# Fitting an antibody to the helical face of a DUF1232 protein

How does an antibody grip a surface that offers few charges to pair with? This site on a bacterial DUF1232 domain-containing protein is largely helical and nonpolar, with low-lying alanines among branched and aromatic side chains. A binder has to follow that relief while satisfying any polar groups it buries.

Every structure and binding effect described here is a computational prediction, and nothing was measured in the laboratory.

Target sequence: MSNIIIYQNKYNESKFWKKLYKVVKFTSIGLIEKALVLYYAAKDEATPKWAKSVIFGALGYFVFPLDAIPDIIPVAGYTDDISVLAAALATVIVYIKDEHKQKARAKVENILK

Starting antibody Fv: VH: EVQLVQSGAEVKKPGASVKVSCKASGYTFTDHSMHWVRQAPGQGLEWIGGIYIKVDLTFYRRKFQGRVTMTADTSTSTVYMELSSLRSEDTAVYYCARGGTDSGMHLDYWGQGTLVTVSS VL: DVQVTQSPSSLSASVGDRVTITCRSSQSLLHPNGKNALSWYLHKPGKAPQLLIYEASNRASGVPDRFSGSGSGTDFTLTISSLQPEDFATYYCQQGVTFLFTFGQGTKVEIK

Predicted starting complex, target first:
């Protein structure tokens, strides 16, 4: 888990939206929703700095292309974007509010129109 | 106030499946993860897996992957663990245990245990 | 997997003794929240395990002051300052730095 934080410097909000839009046609709605729940939780002022670091690490990993990494950096038990996003959600679960989930679902519906 | 009440003892034959329930009360069910831990005779505690109900995620110890399924029913505040393809070494007391409040790094309240006996 | 190993596997002690149990982890248990994700449990036959210590050093509610936890990173200690008759049990450490929890093998504390 602490290893995911090294990816937070790969996070960029513009890259996040570009990646999300790019994959919406080729991946599950569940992945999109998990990424958006984390995004909205990270923007909430109530979310503490350590949890935001975990979230931005996961989102940085999500936006970081696999073919741009010469050596795969091991993250404990994670081999793909879904596993990394799921681990982040479990780690910061106390700070996930219903409003974050509602905003994520609404955004998914909007994107898929 | 927090209570975890498990279903009763089970006797099974090798190759069967067992489904153990854990009914939670005294707290907001979705605010905490739920974990399953077992102890076989003469052995230590062994973590099987956990379910993060608020975000509908499950994680299993590698040796149980493919044989275990954990589910939650929020309408009844009940978590279930189903273990399939039972073997005699699956004979154990199975506990549900609640993840603590912050990041869920510990198991603060435990159910009474359910004895599952697998005999040939 | 993060492995935790307890020492000793068993010990014999008398009421009033100071008891020390160690737990060593294969990797750091420092969680992103800044706390050490190491917990201690007491387990008696026929009863559910009971949380004693969480975050390496915090006593759970209702746990007597004679129980204390210390350590950080990879090396942790449970201390019972004056062993009581009800303390004869098996003790387990558990790491929660990952979502894949692991328990130590246990330390059985027996009456001498």
């Amino acid at each position: 888990m602490s290893n995911i934080i090294i990816y937070q410097n790969k996070y960029n909000e513009s890259k996040f939206w570009k990646k999300l839009y790019k994959v919406v046609k080729f991946t599950s709605i569940g992945l999109i929703e998990k990424a958006l729940v984390l995004y909205y939780a990270a923007k909430d002022e109530a979310t503490p700095k350590w949890a935001k670091s975990v979230i931005f690490g996961a989102l940085g990993y999500f936006v970081f292309p696999l073919d741009a990494i010469p050596d795969i950096i091991p993250v404990a038990g994670y081999t793909d974007d879904i596993s990394v996003l799921a681990a982040a959600l479990a780690t910061v679960i106390v700070y996930i509010k219903d409003e974050h989930k509602q905003k994520a679902r609404a955004k998914v519906e909007n994107i898929l129109k | 106030e927090v209570q975890l009440v498990q279903s009763g003892a089970e006797v099974k034959k090798p190759g069967a499946s067992v489904k153990v329930s854990c009914k939670a009360s005294g707290y907001t069910f979705t605010d905490h993860s739920m974990h399953w831990v077992r102890q076989a005779p003469g052995q230590g505690l062994e973590w099987i897996g956990g379910i993060y109900i608020k975000v509908d995620l499950t994680f299993y110890r590698r040796k149980f992957q493919g044989r275990v399924t954990m589910t939650a029913d929020t309408s009844t505040s009940t978590v279930y663990m189903e273990l399939s393809s039972l073997r005699s070494e699956d004979t154990a007391v199975y506990y549900c245990a609640r993840g603590g409040t912050d990041s869920g790094m510990h198991l603060d309240y435990w159910g009474q245990g359910t004895l599952v006996t697998v005999s040939s | 997997d993060v492995q935790v190993t307890q020492s000793p596997s068993s010990l014999s002690a008398s009421v009033g003794d100071r008891v020390t149990i160690t737990c060593r982890s294969s990797q750091s248990l420092l969680h992103p929240n800044g706390k050490n994700a190491l917990s201690w449990y007491l387990h008696k036959p026929g009863k559910a395990p009971q949380l004693l210590i969480y975050e390496a050093s915090n006593r759970a509610s209702g746990v007597p002051d004679r129980f204390s936890g210390s350590g950080s990173g990879t090396d942790f200690t449970l201390t019972i300052s004056s062993l009581q008759p009800e303390d004869f049990a098996t003790y387990y450490c558990q790491q929660g730095v990952t979502f894949l929890f692991t328990f130590g093998q246990g330390t059985k504390v027996e009456i001498k």

Numbering runs sequentially along each chain and follows no antibody scheme. Each mutant is made from, and compared with, the working design, meaning the best so far.

## The central alanines and the tryptophan flank

Q: What does heavy-chain F59L, in CDR-H2, do?

A: It is predicted to be neutral, so the working design stays. Phenylalanine rests against target A86 and A90, whereas leucine only grazes them. The aromatic ring therefore seems dispensable.

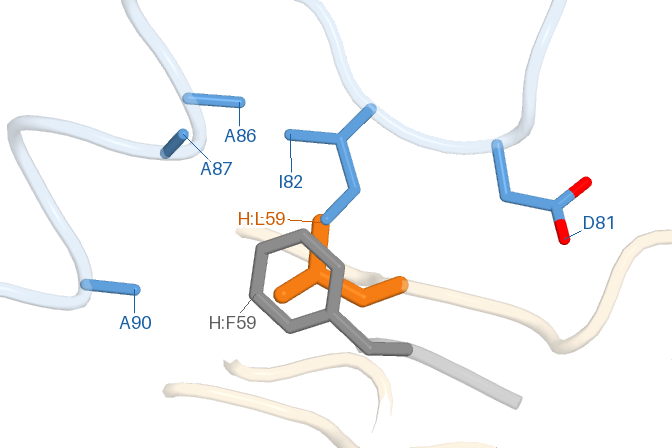
Heavy-chain F59L near target A86, A87 and A90, with the old side chain gray, the new one orange and target residues blue. Each close-up shows one of several predicted models, with close polar atoms joined by dashes; the text follows the consensus of the predictions, so the two can differ.

Q: What if heavy-chain D102K is combined with light-chain N33L and F99L?

A: The mutant ranks far worse and is dropped. Beforehand, heavy-chain D102 skims target V94 and Y95, light-chain N33 lies against target W50, and light-chain F99 meets target M1, Y78 and A87. Afterwards the antibody cannot be placed reliably, and this mutant alone cannot tell us which replacement is responsible.

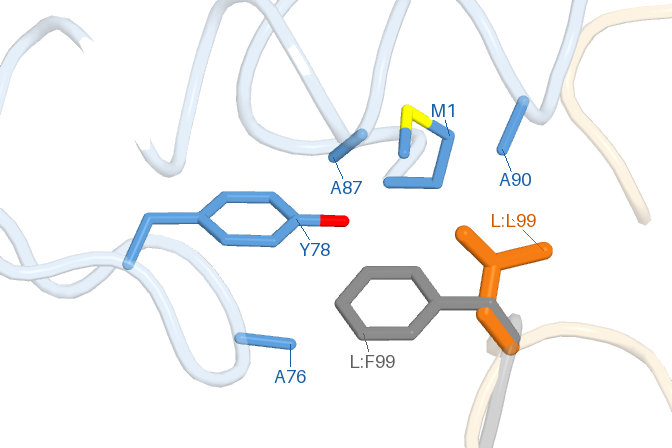
Light-chain F99L laid onto the earlier design's pose, near target M1, Y78 and A87.

Q: How does light-chain N33R, in CDR-L1, fare?

A: Predicted affinity decreases, and asparagine stays. Both side chains lean on target W50, so the contacts do not explain the difference. A long, charged arginine may fit there less comfortably than a compact amide.

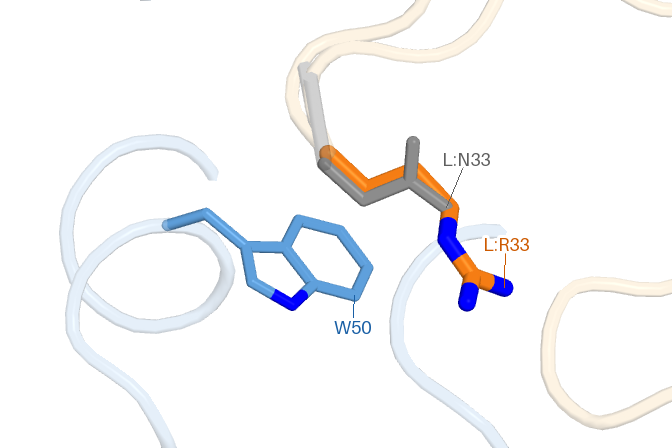
Light-chain N33R beside target W50.

## CDR-H2 at the helix end, and the light-chain loops

Q: What follows from shortening a lysine with heavy-chain K54S?

A: The mutant ranks about the same and is not kept. Lysine lies along target I93 and I96 and hydrogen-bonds to their backbone. Serine gives this up, retaining only the bond from its own backbone to target K101. The lysine contacts may bring little net gain, perhaps because polar groups must shed water to pair up.

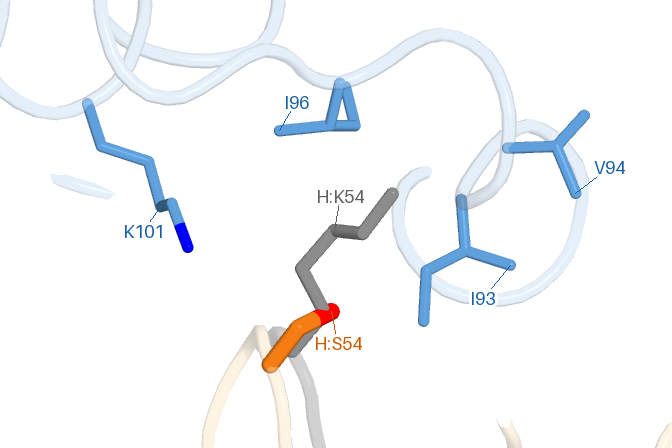
Heavy-chain K54S near target I93, I96 and K101.

Q: Does light-chain A60E, in CDR-L2, matter?

A: Predicted affinity is essentially unchanged, and alanine remains. Neither residue makes lasting contact with the target, so the added charge probably has no partner there.

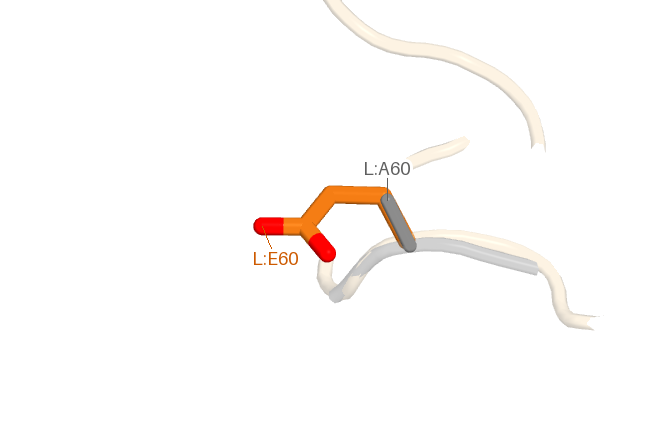
Light-chain A60E, with no target residue close enough to be drawn.

Q: What about a large aromatic ring, through heavy-chain K54W?

A: It comes out far behind in the prediction and is discarded. Where lysine engages target I93, I96 and K101, the tryptophan mutant yields no trustworthy binding arrangement. Since serine is tolerated, excess bulk is a likelier cause than lost charge.

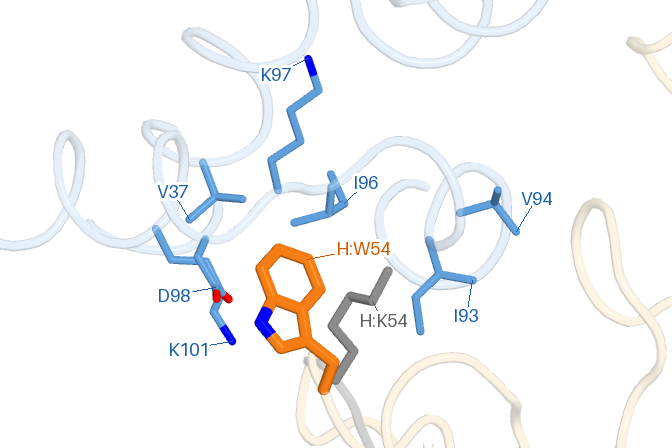
Heavy-chain K54W laid onto the earlier design's pose, near target I93, I96 and K101.

Q: How do heavy-chain Y52H and light-chain N33G and V97I perform together?

A: They are predicted to be strongly deleterious, and none is kept. In the working design, heavy-chain Y52 covers target A90 and I93, light-chain N33 touches target W50, and light-chain V97 has no stable partner. The mutant's placement is uncertain. A smaller, more polar ring or a more flexible loop could contribute, but the effects cannot be separated.

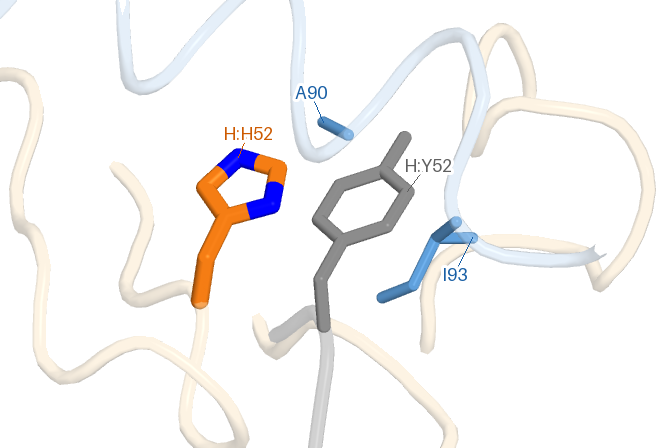
Heavy-chain Y52H beside target A90 and I93.

Q: Where does heavy-chain K54L rank?

A: It ranks about level, so lysine stays. Leucine loses the hydrogen bonds to target I93 and I96, but rests against target I96 and K101 and preserves the backbone bond to the latter. As with serine, positive charge appears unnecessary.

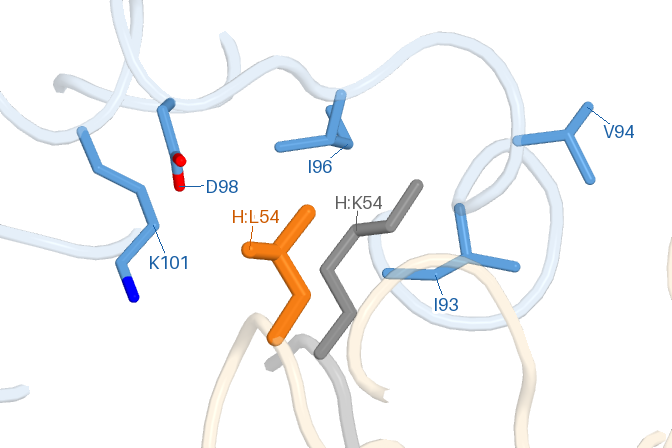
Heavy-chain K54L near target I93, I96 and K101.

Q: What does light-chain N33L do on its own?

A: Predicted affinity decreases sharply, and the replacement is rejected. Asparagine sits against target W50, while leucine leaves no dependable model of the complex to inspect. The two are similar in size, which suggests that polarity or shape matters. This replacement could suffice to explain the earlier triple mutant containing it, though that does not clear its companions.

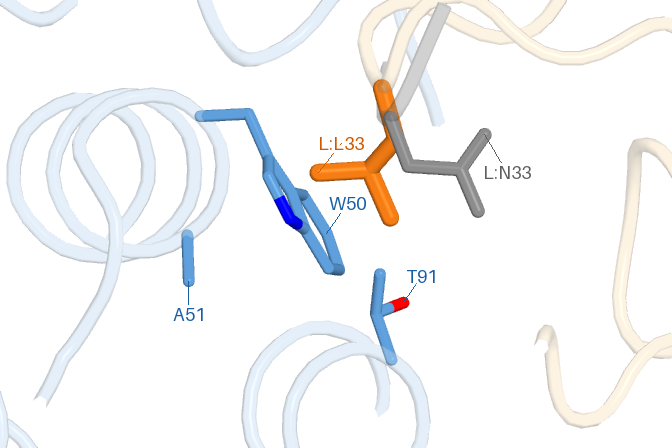
Light-chain N33L laid onto the earlier design's pose, near target W50, A51 and T91.

## The CDR3 loops along the helix

Q: What happens with light-chain F99P, in CDR-L3?

A: The modelled interaction gets stronger, and this mutant becomes the working design. Phenylalanine reaches target M1, Y78 and A87, whereas proline settles against target A87 and A90. Alanines let a loop approach closely, so a compact ring plausibly suits them. Proline may also steady the loop by restricting its backbone.

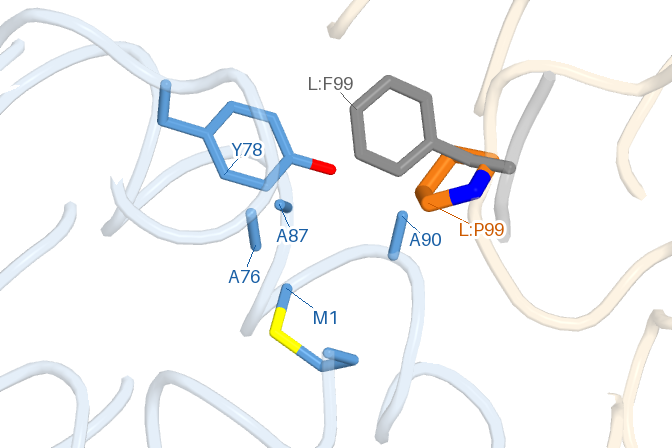
Light-chain F99P among target M1, Y78, A87 and A90.

Q: And heavy-chain G104P, in CDR-H3?

A: This is predicted to be beneficial and joins the working design. Glycine has no persistent contact, but proline meets target I93. The gain may come from added nonpolar surface, reduced loop flexibility, or both.

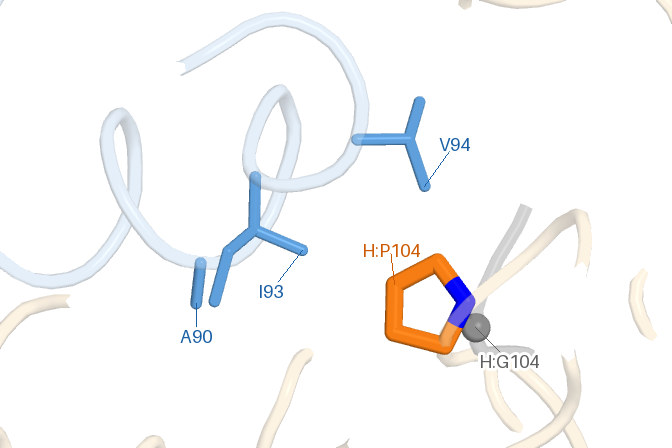
Heavy-chain G104P near target A90, I93 and V94.

## The heavy-chain footprint

Q: What is the joint effect of heavy-chain K54T, L57K and S103F?

A: The mutant ranks far worse and is set aside. Before the change, heavy-chain K54 bonds to target I93, I96 and K101, heavy-chain L57 touches target K34, A86 and L89, and heavy-chain S103 brushes target V94. No convincing complex emerges afterwards. Repulsion from target K34 or crowding by the phenylalanine is conceivable, but neither is tested alone.

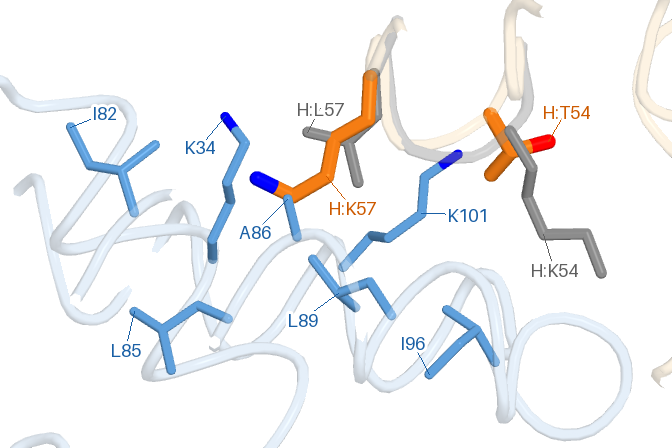
Heavy-chain L57K and K54T laid onto the earlier design's pose, near target K34, A86, L89, I96 and K101.

Q: How does heavy-chain T101K, in CDR-H3, compare?

A: It is predicted to be neutral, leaving the working design as it is. Threonine and lysine both only graze target V94. Elsewhere, heavy-chain P104 gains contact with target V94 while heavy-chain V55 loses target L89, changes that may offset each other.

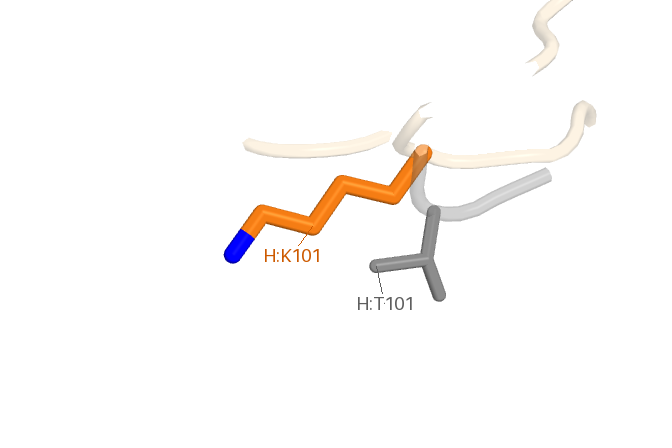
Heavy-chain T101K, with no target residue near enough to be drawn.

Q: What does heavy-chain V55W bring?

A: The modelled interaction gets weaker, so valine stays. Valine touches target L89, whereas tryptophan reaches target I93, I96 and K101. Neighbouring heavy-chain K54 loses its packing against target I93 and its hydrogen bonds to target I93 and I96, while light-chain T98 gains target A76. Serine at heavy-chain position 54 forgoes those bonds without penalty, so crowding or a shifted fit seems the better explanation.

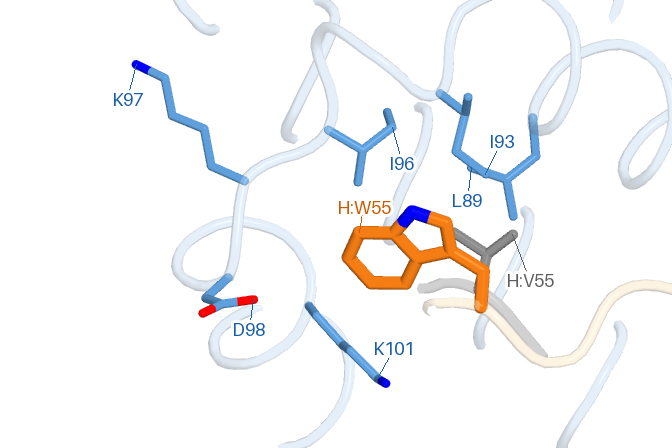
Heavy-chain V55W near target L89, I93, I96 and K101.

Q: What if heavy-chain L57A, F59L and T101K come together?

A: The mutant comes out ahead in the prediction, and all three enter the working design. Heavy-chain A57 keeps target A86 but gives up target K34 and L89. Heavy-chain L59 retains target A86 and A87, trading target A90 for Y78 and S83. Heavy-chain K101 still only skims target V94.

Nearby, heavy-chain D56 and Y60 gain backbone hydrogen bonds to target K34 and Y78, respectively, and heavy-chain V55 gains target I96. Smaller side chains may let this stretch sit closer. L57A is never tested alone and the other two are neutral singly, so the credit belongs to the combination.

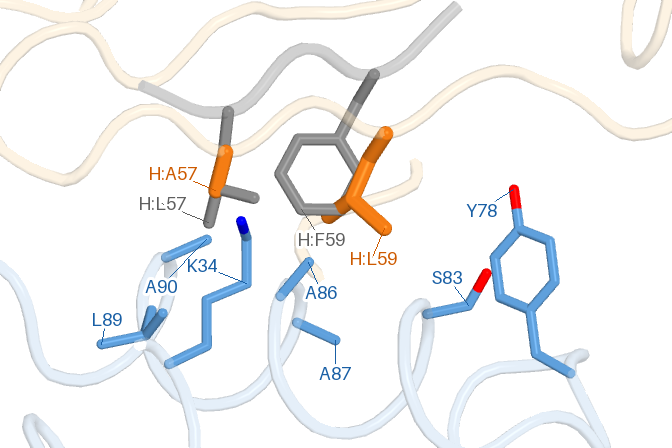
Heavy-chain F59L and L57A near target K34, Y78, S83, A86 and A87.

## The flanks of the interface

Q: How does heavy-chain K54L behave in this working design?

A: Predicted affinity holds about steady, and lysine is retained. Leucine contacts target I93, I96 and K101 and keeps the backbone bond to K101, but lacks lysine's side-chain hydrogen bonds. Heavy-chain V55 loses target I96, and heavy-chain L59 loses target S83. The gains and losses appear to balance.

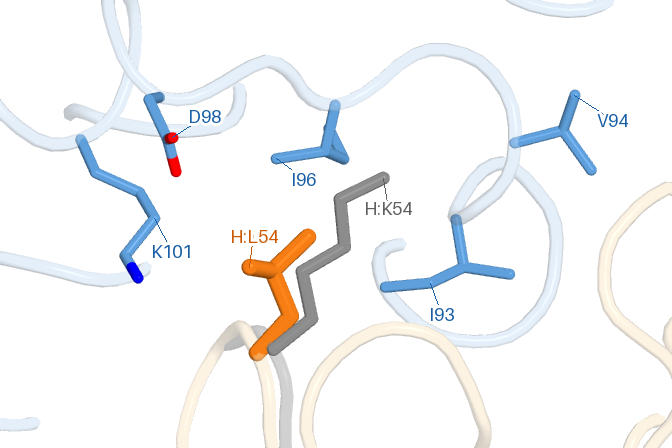
Heavy-chain K54L beside target I93, V94, I96 and K101.

Q: And light-chain N33R in this setting?

A: It ranks far worse and is not adopted. Arginine still lies against target W50, as asparagine does, but heavy-chain Y60 loses its backbone bond to target Y78. The penalty is larger than before, possibly because a disturbance in CDR-L1 now upsets the fit across the interface.

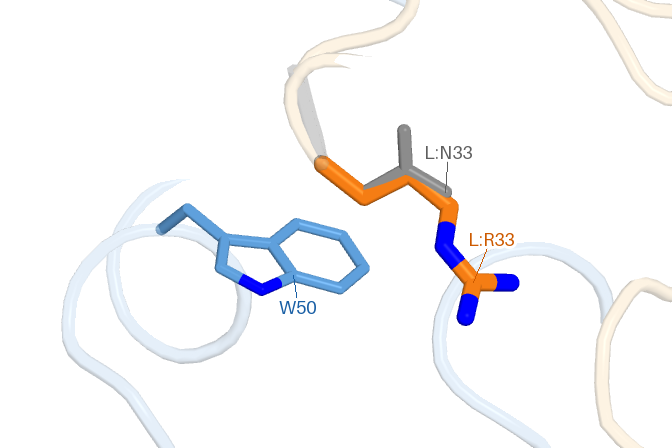
Light-chain N33R next to target W50.

## The interface as a whole

The best design carries light-chain F99P with heavy-chain L57A, F59L, T101K and G104P. It ranks far better than the start, and its interface is predicted with confidence.

Final sequence: VH: EVQLVQSGAEVKKPGASVKVSCKASGYTFTDHSMHWVRQAPGQGLEWIGGIYIKVDATLYRRKFQGRVTMTADTSTSTVYMELSSLRSEDTAVYYCARGGKDSPMHLDYWGQGTLVTVSS VL: DVQVTQSPSSLSASVGDRVTITCRSSQSLLHPNGKNALSWYLHKPGKAPQLLIYEASNRASGVPDRFSGSGSGTDFTLTISSLQPEDFATYYCQQGVTPLFTFGQGTKVEIK

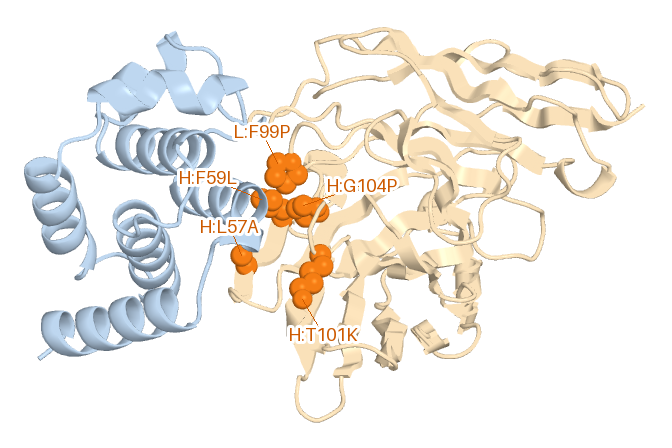
The final complex, with the target pale blue, the binder pale orange and side chains that differ from the start as orange spheres.

The predictions favor compact nonpolar side chains along the target helix from S83 to V94. Proline at light-chain 99 suits target A87 and A90, and proline at heavy-chain 104 suits target I93 and V94, each supported by a single replacement. Heavy-chain Y52 and V55 cover the same helix. Heavy-chain A57 and L59 are favored as part of a set with heavy-chain K101, alongside backbone hydrogen bonds to target K34 and Y78.

On one flank, light-chain H31, P32 and N33 gather at target W50, and the small, neutral, polar asparagine is preferred over leucine or arginine. On the other, heavy-chain position 54 accepts lysine, serine or leucine, all of which preserve its backbone bond to target K101. The predictions argue against tryptophan at heavy-chain 54 or 55, and against assuming that a nonpolar target residue always calls for a more hydrophobic partner.